Student: The target is a DUF3168 domain-containing protein from Kribbella, possibly just one domain of it, with this sequence: MALSATRTAIAAALSAVDGVTGYVARPTVWGSGDAVVFLDRLEKVEGVITQATWRIVLLLSGDEGVAIDQLDTLFDPIIEATRSEIFIDSASPELIPSEGGPMTAIVFLARSE

The starting design is a 93-residue minibinder: SPLARAQETFALLKELSKKPSREVQRALDKHDFFLKRSIRVAAALGLDTKELKELKAEFSKFAAKPTKIFSAHFARERRRRARRRRGGRGARQ

Predicted starting complex, target first:
Amino acid sequence: MALSATRTAIAAALSAVDGVTGYVARPTVWGSGDAVVFLDRLEKVEGVITQATWRIVLLLSGDEGVAIDQLDTLFDPIIEATRSEIFIDSASPELIPSEGGPMTAIVFLARSE
Amino acid sequence: SPLARAQETFALLKELSKKPSREVQRALDKHDFFLKRSIRVAAALGLDTKELKELKAEFSKFAAKPTKIFSAHFARERRRRARRRRGGRGARQ
């Protein structure tokens, strides 16, 4: 398992979606359309293989109501773009603190093989 | 048995795929991931993987059909958004 290579591949796959740019490290300016790939955890499966869980935080523009509309628009393209690298388990709108006040985000939880 | 359960799931997904949906596509992806993982686990345990690999290959061929249908839809939607975005600049907040 090559965690760094997988993280890079997820970020590249995210960048194929119109309006989304994937990052492996938090950019200096984290704005609308920027998605950062975090390693959530490593776990052993059946005691014999290691599986990585990823937390992908995509910042959006607008309030929570706009974020639900954006999720409906972006969810399927993101699934399609990333399916070769990960299986996305869930997507949730969340408010993320920032220097300019709370920003709306979509948080994806995903597994890689 | 794990193989029998995987075959039953495949049969169910074939039936559900007669009416494509987001939920069916996600279920197909989930089963594909499960089969990949099952093969890795069996191999790591020194167990025979032949039947699982054959099932995975058959399942992957089946699943590609609904994925193509959904991918064409998503590609059309991506092109619509790209046309809208040409009239403006993306904002970073």

Where do they meet?

Tutor: Every structure and outcome here comes from computation, with nothing measured. The binder's second helix crosses target strands bearing Val48, Ile49, Gln51 and Phe87. Its third helix faces a largely acidic target helix carrying Asp76, Glu80 and Arg83.

Student: What does the mutation R40H do?

Tutor: The modelled interface deteriorates. The binder's Arg40, in helix two, rests against the target's Ile49, and with histidine there is no reliable pose to inspect. The shorter side chain may lack the necessary reach.

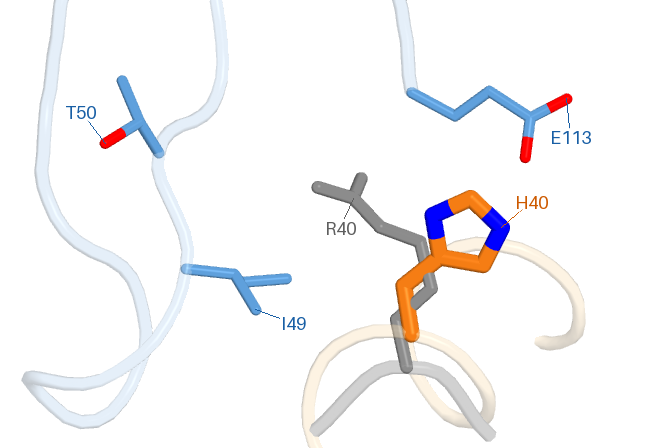
R40H overlaid on the earlier pose near target Ile49, Thr50 and Glu113, with the old side chain gray, the new one orange and target residues blue. These views use one predicted model apiece and draw its polar contacts as dashes; the text goes by what most predictions agree on, which may be fewer bonds.

Student: What about I69R, in helix three?

Tutor: The modelled interface improves greatly, making this candidate the baseline. Neither side chain touches the target consistently. Elsewhere, the binder's Asp29 settles against target Arg83, while its Arg78 gains packing on Thr73 and a salt bridge with Asp76. The effect seems indirect, and the contacts don't reveal its cause.

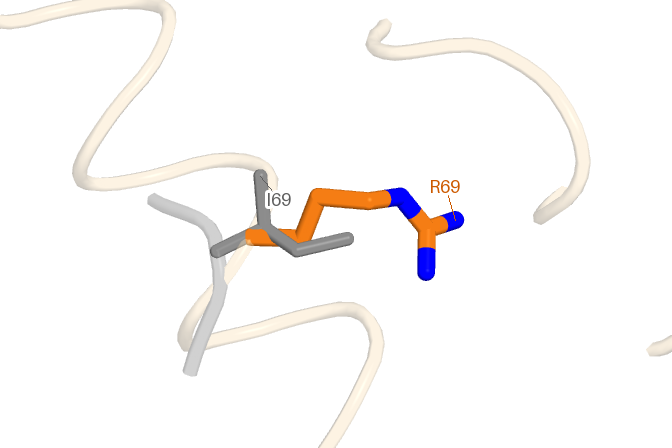
I69R, with no target residue near enough to draw.

Student: And if that Arg78 changes, with R78F?

Tutor: The modelled interface deteriorates sharply. Arginine lies against the target's Thr73 and Pro77 and pairs with Asp76, whereas phenylalanine yields no trustworthy pose. An aromatic ring can pack but carries no charge, so losing the salt bridge is a likely cause.

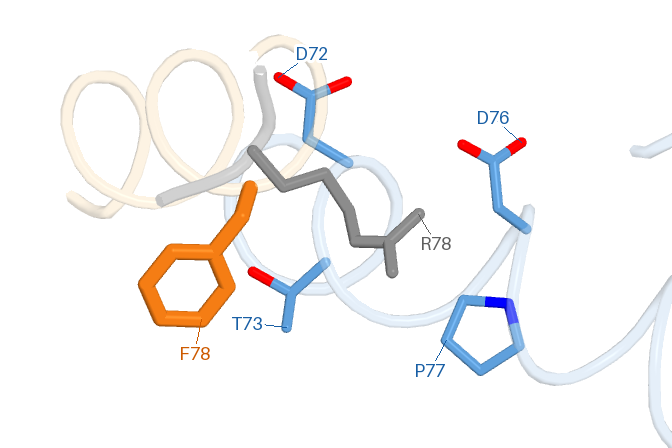
R78F overlaid on the earlier pose, with target Asp72, Thr73, Asp76 and Pro77.

Student: How does S71G fare?

Tutor: It brings a large deterioration in the modelled interface. The binder's Ser71 hydrogen-bonds to target Glu80, and the glycine candidate cannot be placed with confidence. Glycine removes the side chain and tends to destabilize helices, so it may loosen helix three.

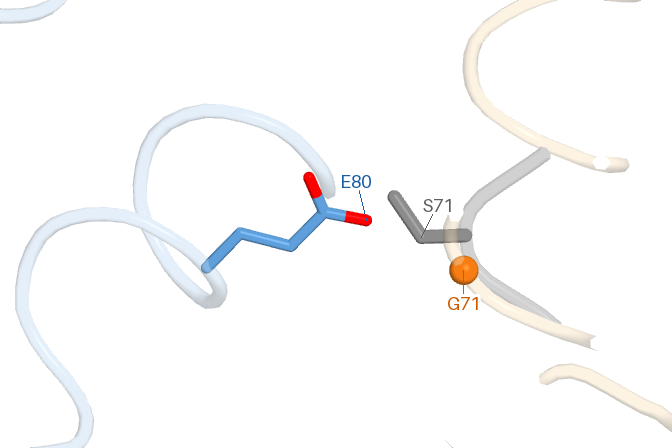
S71G beside target Glu80.

Student: What happens with F74Y?

Tutor: The modelled interface deteriorates severely. The binder's Phe74 sits against target Asp76, and tyrosine keeps that contact while adding Pro77. Binder Arg26 gains Phe87 but loses a hydrogen bond to the backbone of target Asp89, and the packing of Asp29 on Arg83 and Arg78 on Thr73 disappears. Perhaps accommodating the hydroxyl shifts the binder.

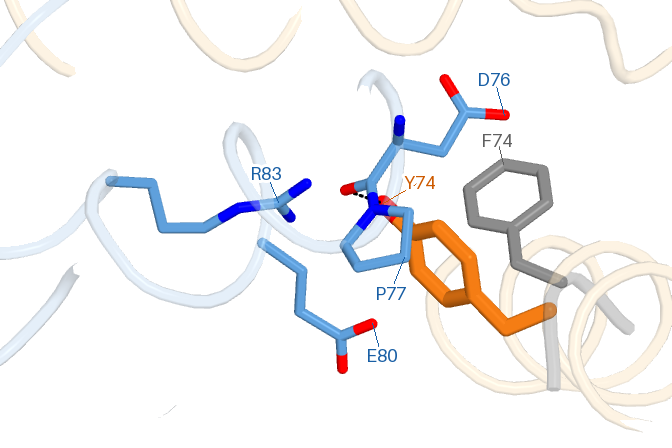
F74Y, with the old binder overlaid on the new pose, near target Asp76, Pro77, Glu80 and Arg83.

Student: And S71Y?

Tutor: Here the modelled interface deteriorates. Tyrosine trades serine's hydrogen bond for packing on the target's Asp76 and Glu80. Meanwhile binder Arg78 loses its salt bridge to Asp76, Arg26 its bond to the Asp89 backbone, and Arg85 its packing on target Asp69. The ring is probably too bulky here.

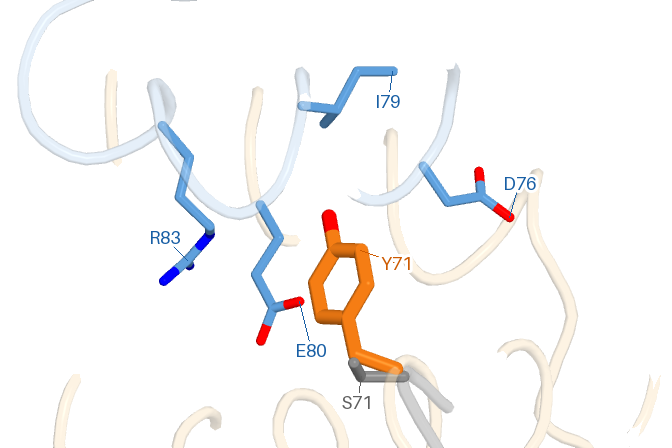
S71Y among target Asp76, Ile79, Glu80 and Arg83.

Student: What does S71A give?

Tutor: An improvement in the modelled interface, so it joins I69R in the baseline. Alanine only grazes target Glu80, showing that serine's hydrogen bond is dispensable. Binder Arg26 gains packing on Phe87, though Arg85 loses it on target Asp69. Taken with glycine and tyrosine, this suggests the position suits a small residue that supports a helix.

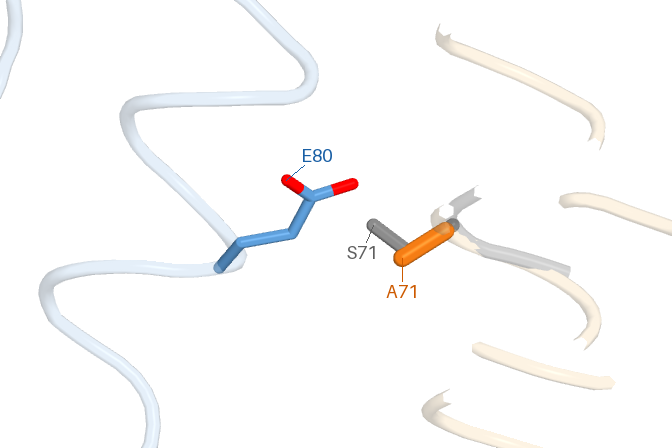
S71A beside target Glu80.

Student: How about R37E, in helix two?

Tutor: The modelled interface deteriorates heavily, leaving no dependable pose. The binder's Arg37 packs on target Val45 and hydrogen-bonds to Gln51, despite sitting near the like-charged Arg111. Reversing the charge might seem to relieve that repulsion, but glutamate is shorter, cannot donate a hydrogen bond and may be repelled by the target's Glu113.

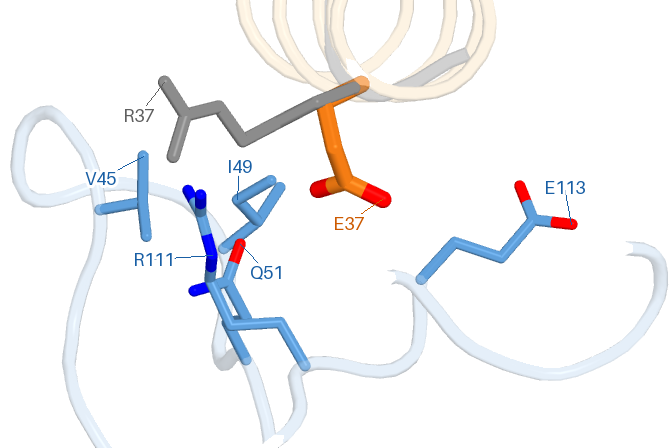
R37E overlaid on the earlier pose, with target Val45, Ile49, Gln51, Arg111 and Glu113.

Student: What comes of K30E?

Tutor: The modelled interface is essentially unchanged, and the baseline keeps lysine. Both side chains lean on the target's Phe87. That contact presumably uses their carbon stems, with the charge at the tip mattering little.

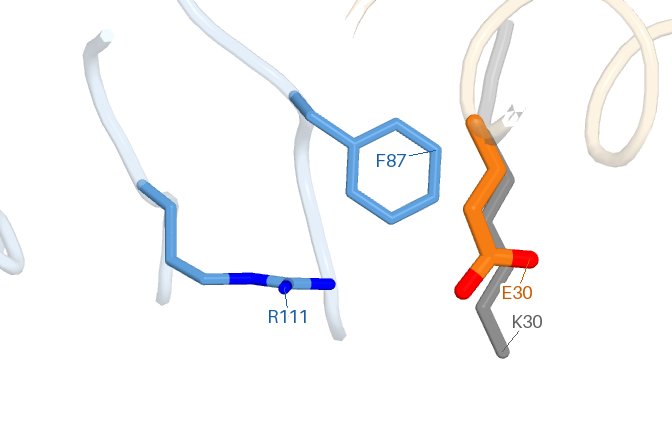
K30E near target Phe87 and Arg111.

Student: And R26H?

Tutor: The modelled interface improves, and His26 enters the baseline. Arginine packs on target Phe87 and hydrogen-bonds to the backbone of Ile88 and Asp89. Histidine gives up those bonds and packs on Phe87 and Asp89, while binder Arg85 regains its packing on target Asp69. A compact ring may fit this strand better than a long, flexible chain.

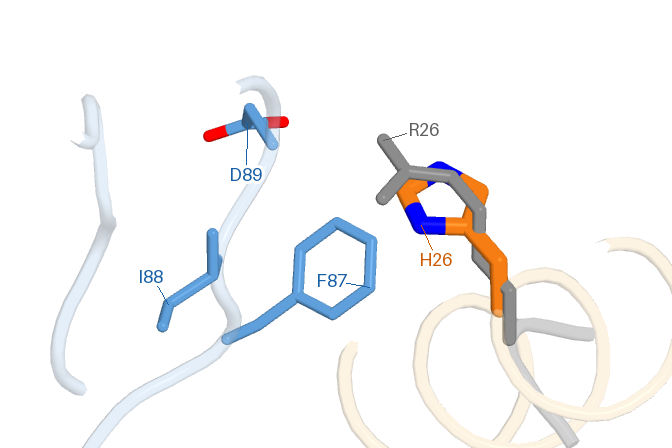
R26H against target Phe87, Ile88 and Asp89.

Student: What does the same swap do in helix three, as R85H?

Tutor: The modelled interface holds about level, so Arg85 stays. Arginine packs on the target's Asp69 and forms a salt bridge with it, while histidine hardly reaches it. This peripheral pairing apparently contributes little.

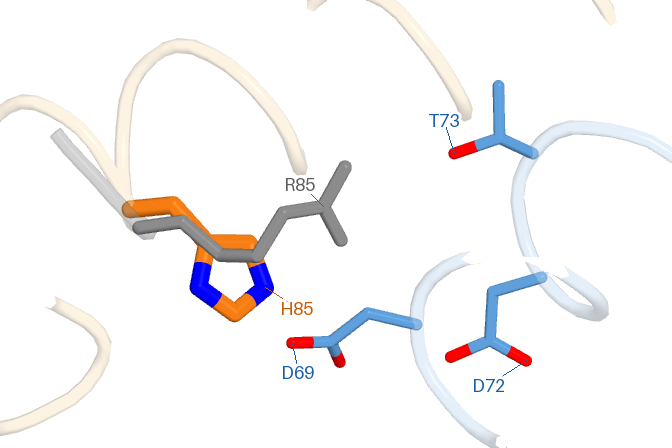
R85H near target Asp69, Asp72 and Thr73.

Student: What is the effect of D29N?

Tutor: A steep deterioration of the modelled interface. The binder's Asp29 touches target Phe87 and Arg83, forming a salt bridge with the latter, and asparagine keeps only Phe87. Binder Gln25 also loses Arg83, Phe33 loses Gln51, and Arg85 loses packing on target Asp69. New contacts from binder Arg78 and Arg81 to Asp72 don't compensate. Since asparagine is nearly the same size as aspartate, the negative charge is probably what counts.

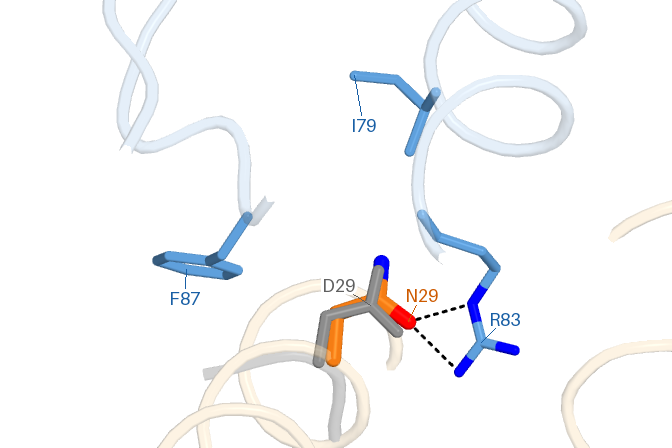
D29N with target Ile79, Arg83 and Phe87.

Student: How does A44L turn out?

Tutor: The modelled interface deteriorates. The binder's Ala44 sits on target Val48, but leucine contacts Ile49 instead, while binder Val41 picks up Val48. Although the patch is hydrophobic, the larger side chain may not fit where alanine does.

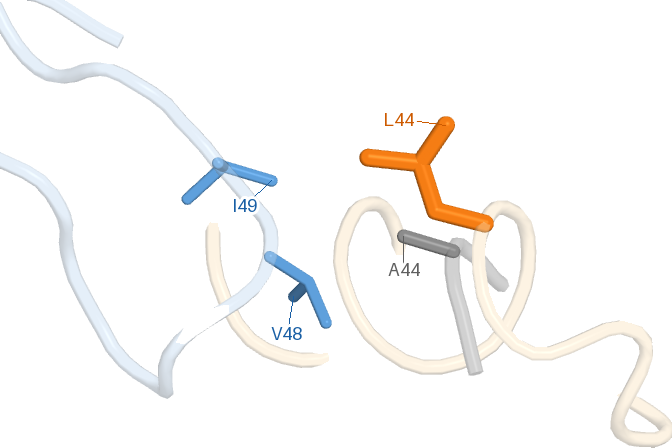
A44L beside target Val48 and Ile49.

Student: And R37N?

Tutor: With this candidate the modelled interface deteriorates. Asparagine keeps the hydrogen bond to target Gln51 and avoids the like charge near Arg111, but loses Val45. Binder Phe33 also loses Glu113, while Arg40 gains a bond to the Thr50 backbone. Both replacements for Arg37 are shorter and lack its positive charge, so reach, charge or both seem to matter.

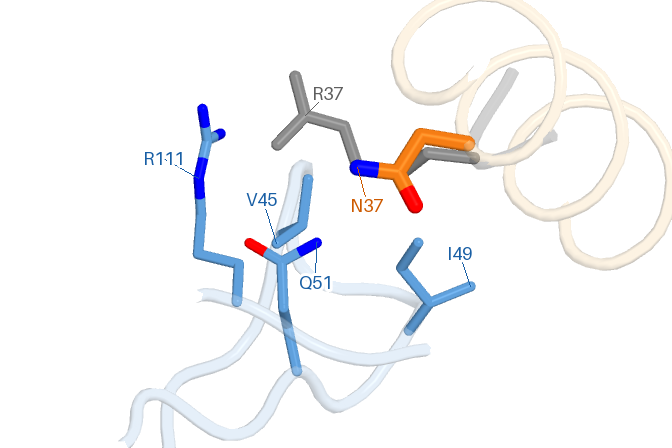
R37N among target Val45, Ile49, Gln51 and Arg111.

Student: What about K30Y?

Tutor: There is no appreciable change in the modelled interface, and lysine remains. Tyrosine rests on target Phe87 just as lysine does. Binder Ala71 gains packing on Glu80, and His26 loses it on Asp89. An aromatic partner for Phe87 offers no evident advantage from this position.

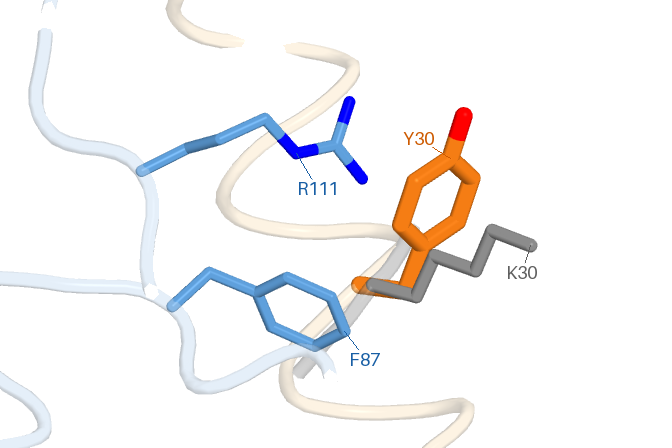
K30Y near target Phe87 and Arg111.

Student: What does R89G do?

Tutor: It leaves the modelled interface much as it is, and isn't carried forward. The binder's position 89 lies in a loop, with no lasting target contact as either residue. A salt bridge appears between binder Arg81 and target Asp72, without noticeable benefit.

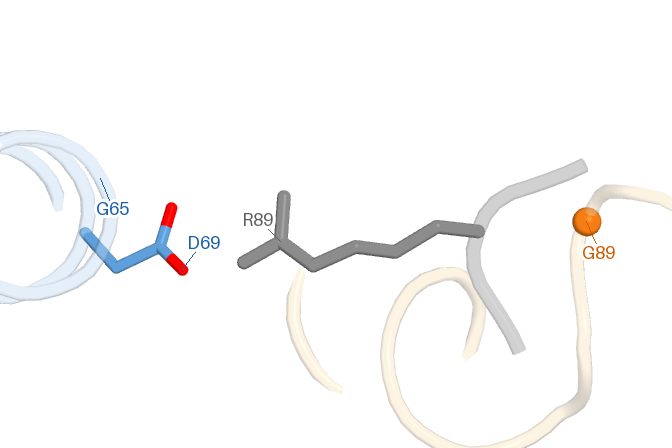
R89G near target Gly65 and Asp69.

Student: And K30E, now that the baseline has His26?

Tutor: Again the modelled interface neither improves nor deteriorates noticeably, so the baseline stands. Glutamate keeps lysine's contact with target Phe87, supporting the idea that this position is tolerant.

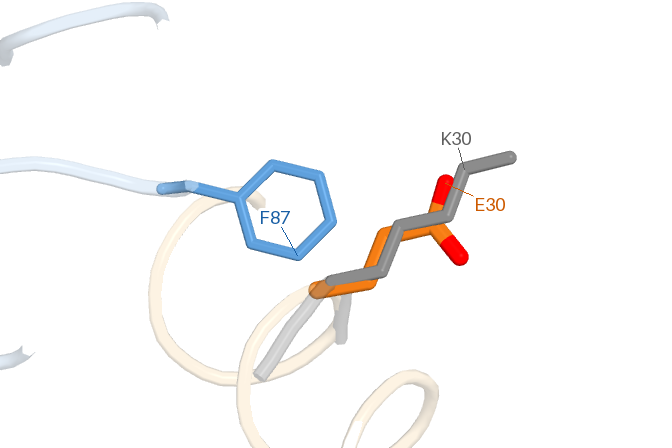
K30E beside target Phe87.

Student: Which design is best overall?

Tutor: The one carrying I69R, S71A and R26H. Its modelled interface is greatly improved over the start and is predicted with confidence, though real binding is unknown. Its sequence is: SPLARAQETFALLKELSKKPSREVQHALDKHDFFLKRSIRVAAALGLDTKELKELKAEFSKFAAKPTKRFAAHFARERRRRARRRRGGRGARQ

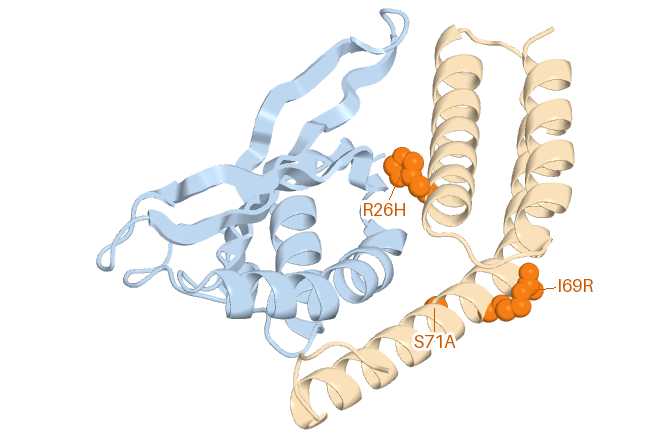
The final complex, with the target pale blue, the binder pale orange and the side chains changed by R26H, I69R and S71A as orange spheres.

Student: So what does this target want from a binder?

Tutor: The predictions favor opposite charges at the target's helix: binder Asp29 for Arg83, and binder Arg78 for Asp76, with Phe74 packed alongside and a small alanine at 71 facing Glu80. Along the target's strands, they favor binder His26 against Phe87 and Asp89, Arg37 reaching Val45 and Gln51, Arg40 on Ile49, and a small Ala44 on Val48. Binder Phe33 spreads across Gln51, Phe87 and Arg111, though no mutation tests it. Arginine is preferred to isoleucine at binder position 69, apparently indirectly, while positions 30, 85 and 89 tolerate the replacements tried.

The predictions argue against neutralizing Asp29 or Arg78, shortening Arg37 or Arg40, putting glycine at 71, and adding bulk at 44, 71 or 74, where even an extra hydroxyl on Phe74 is costly.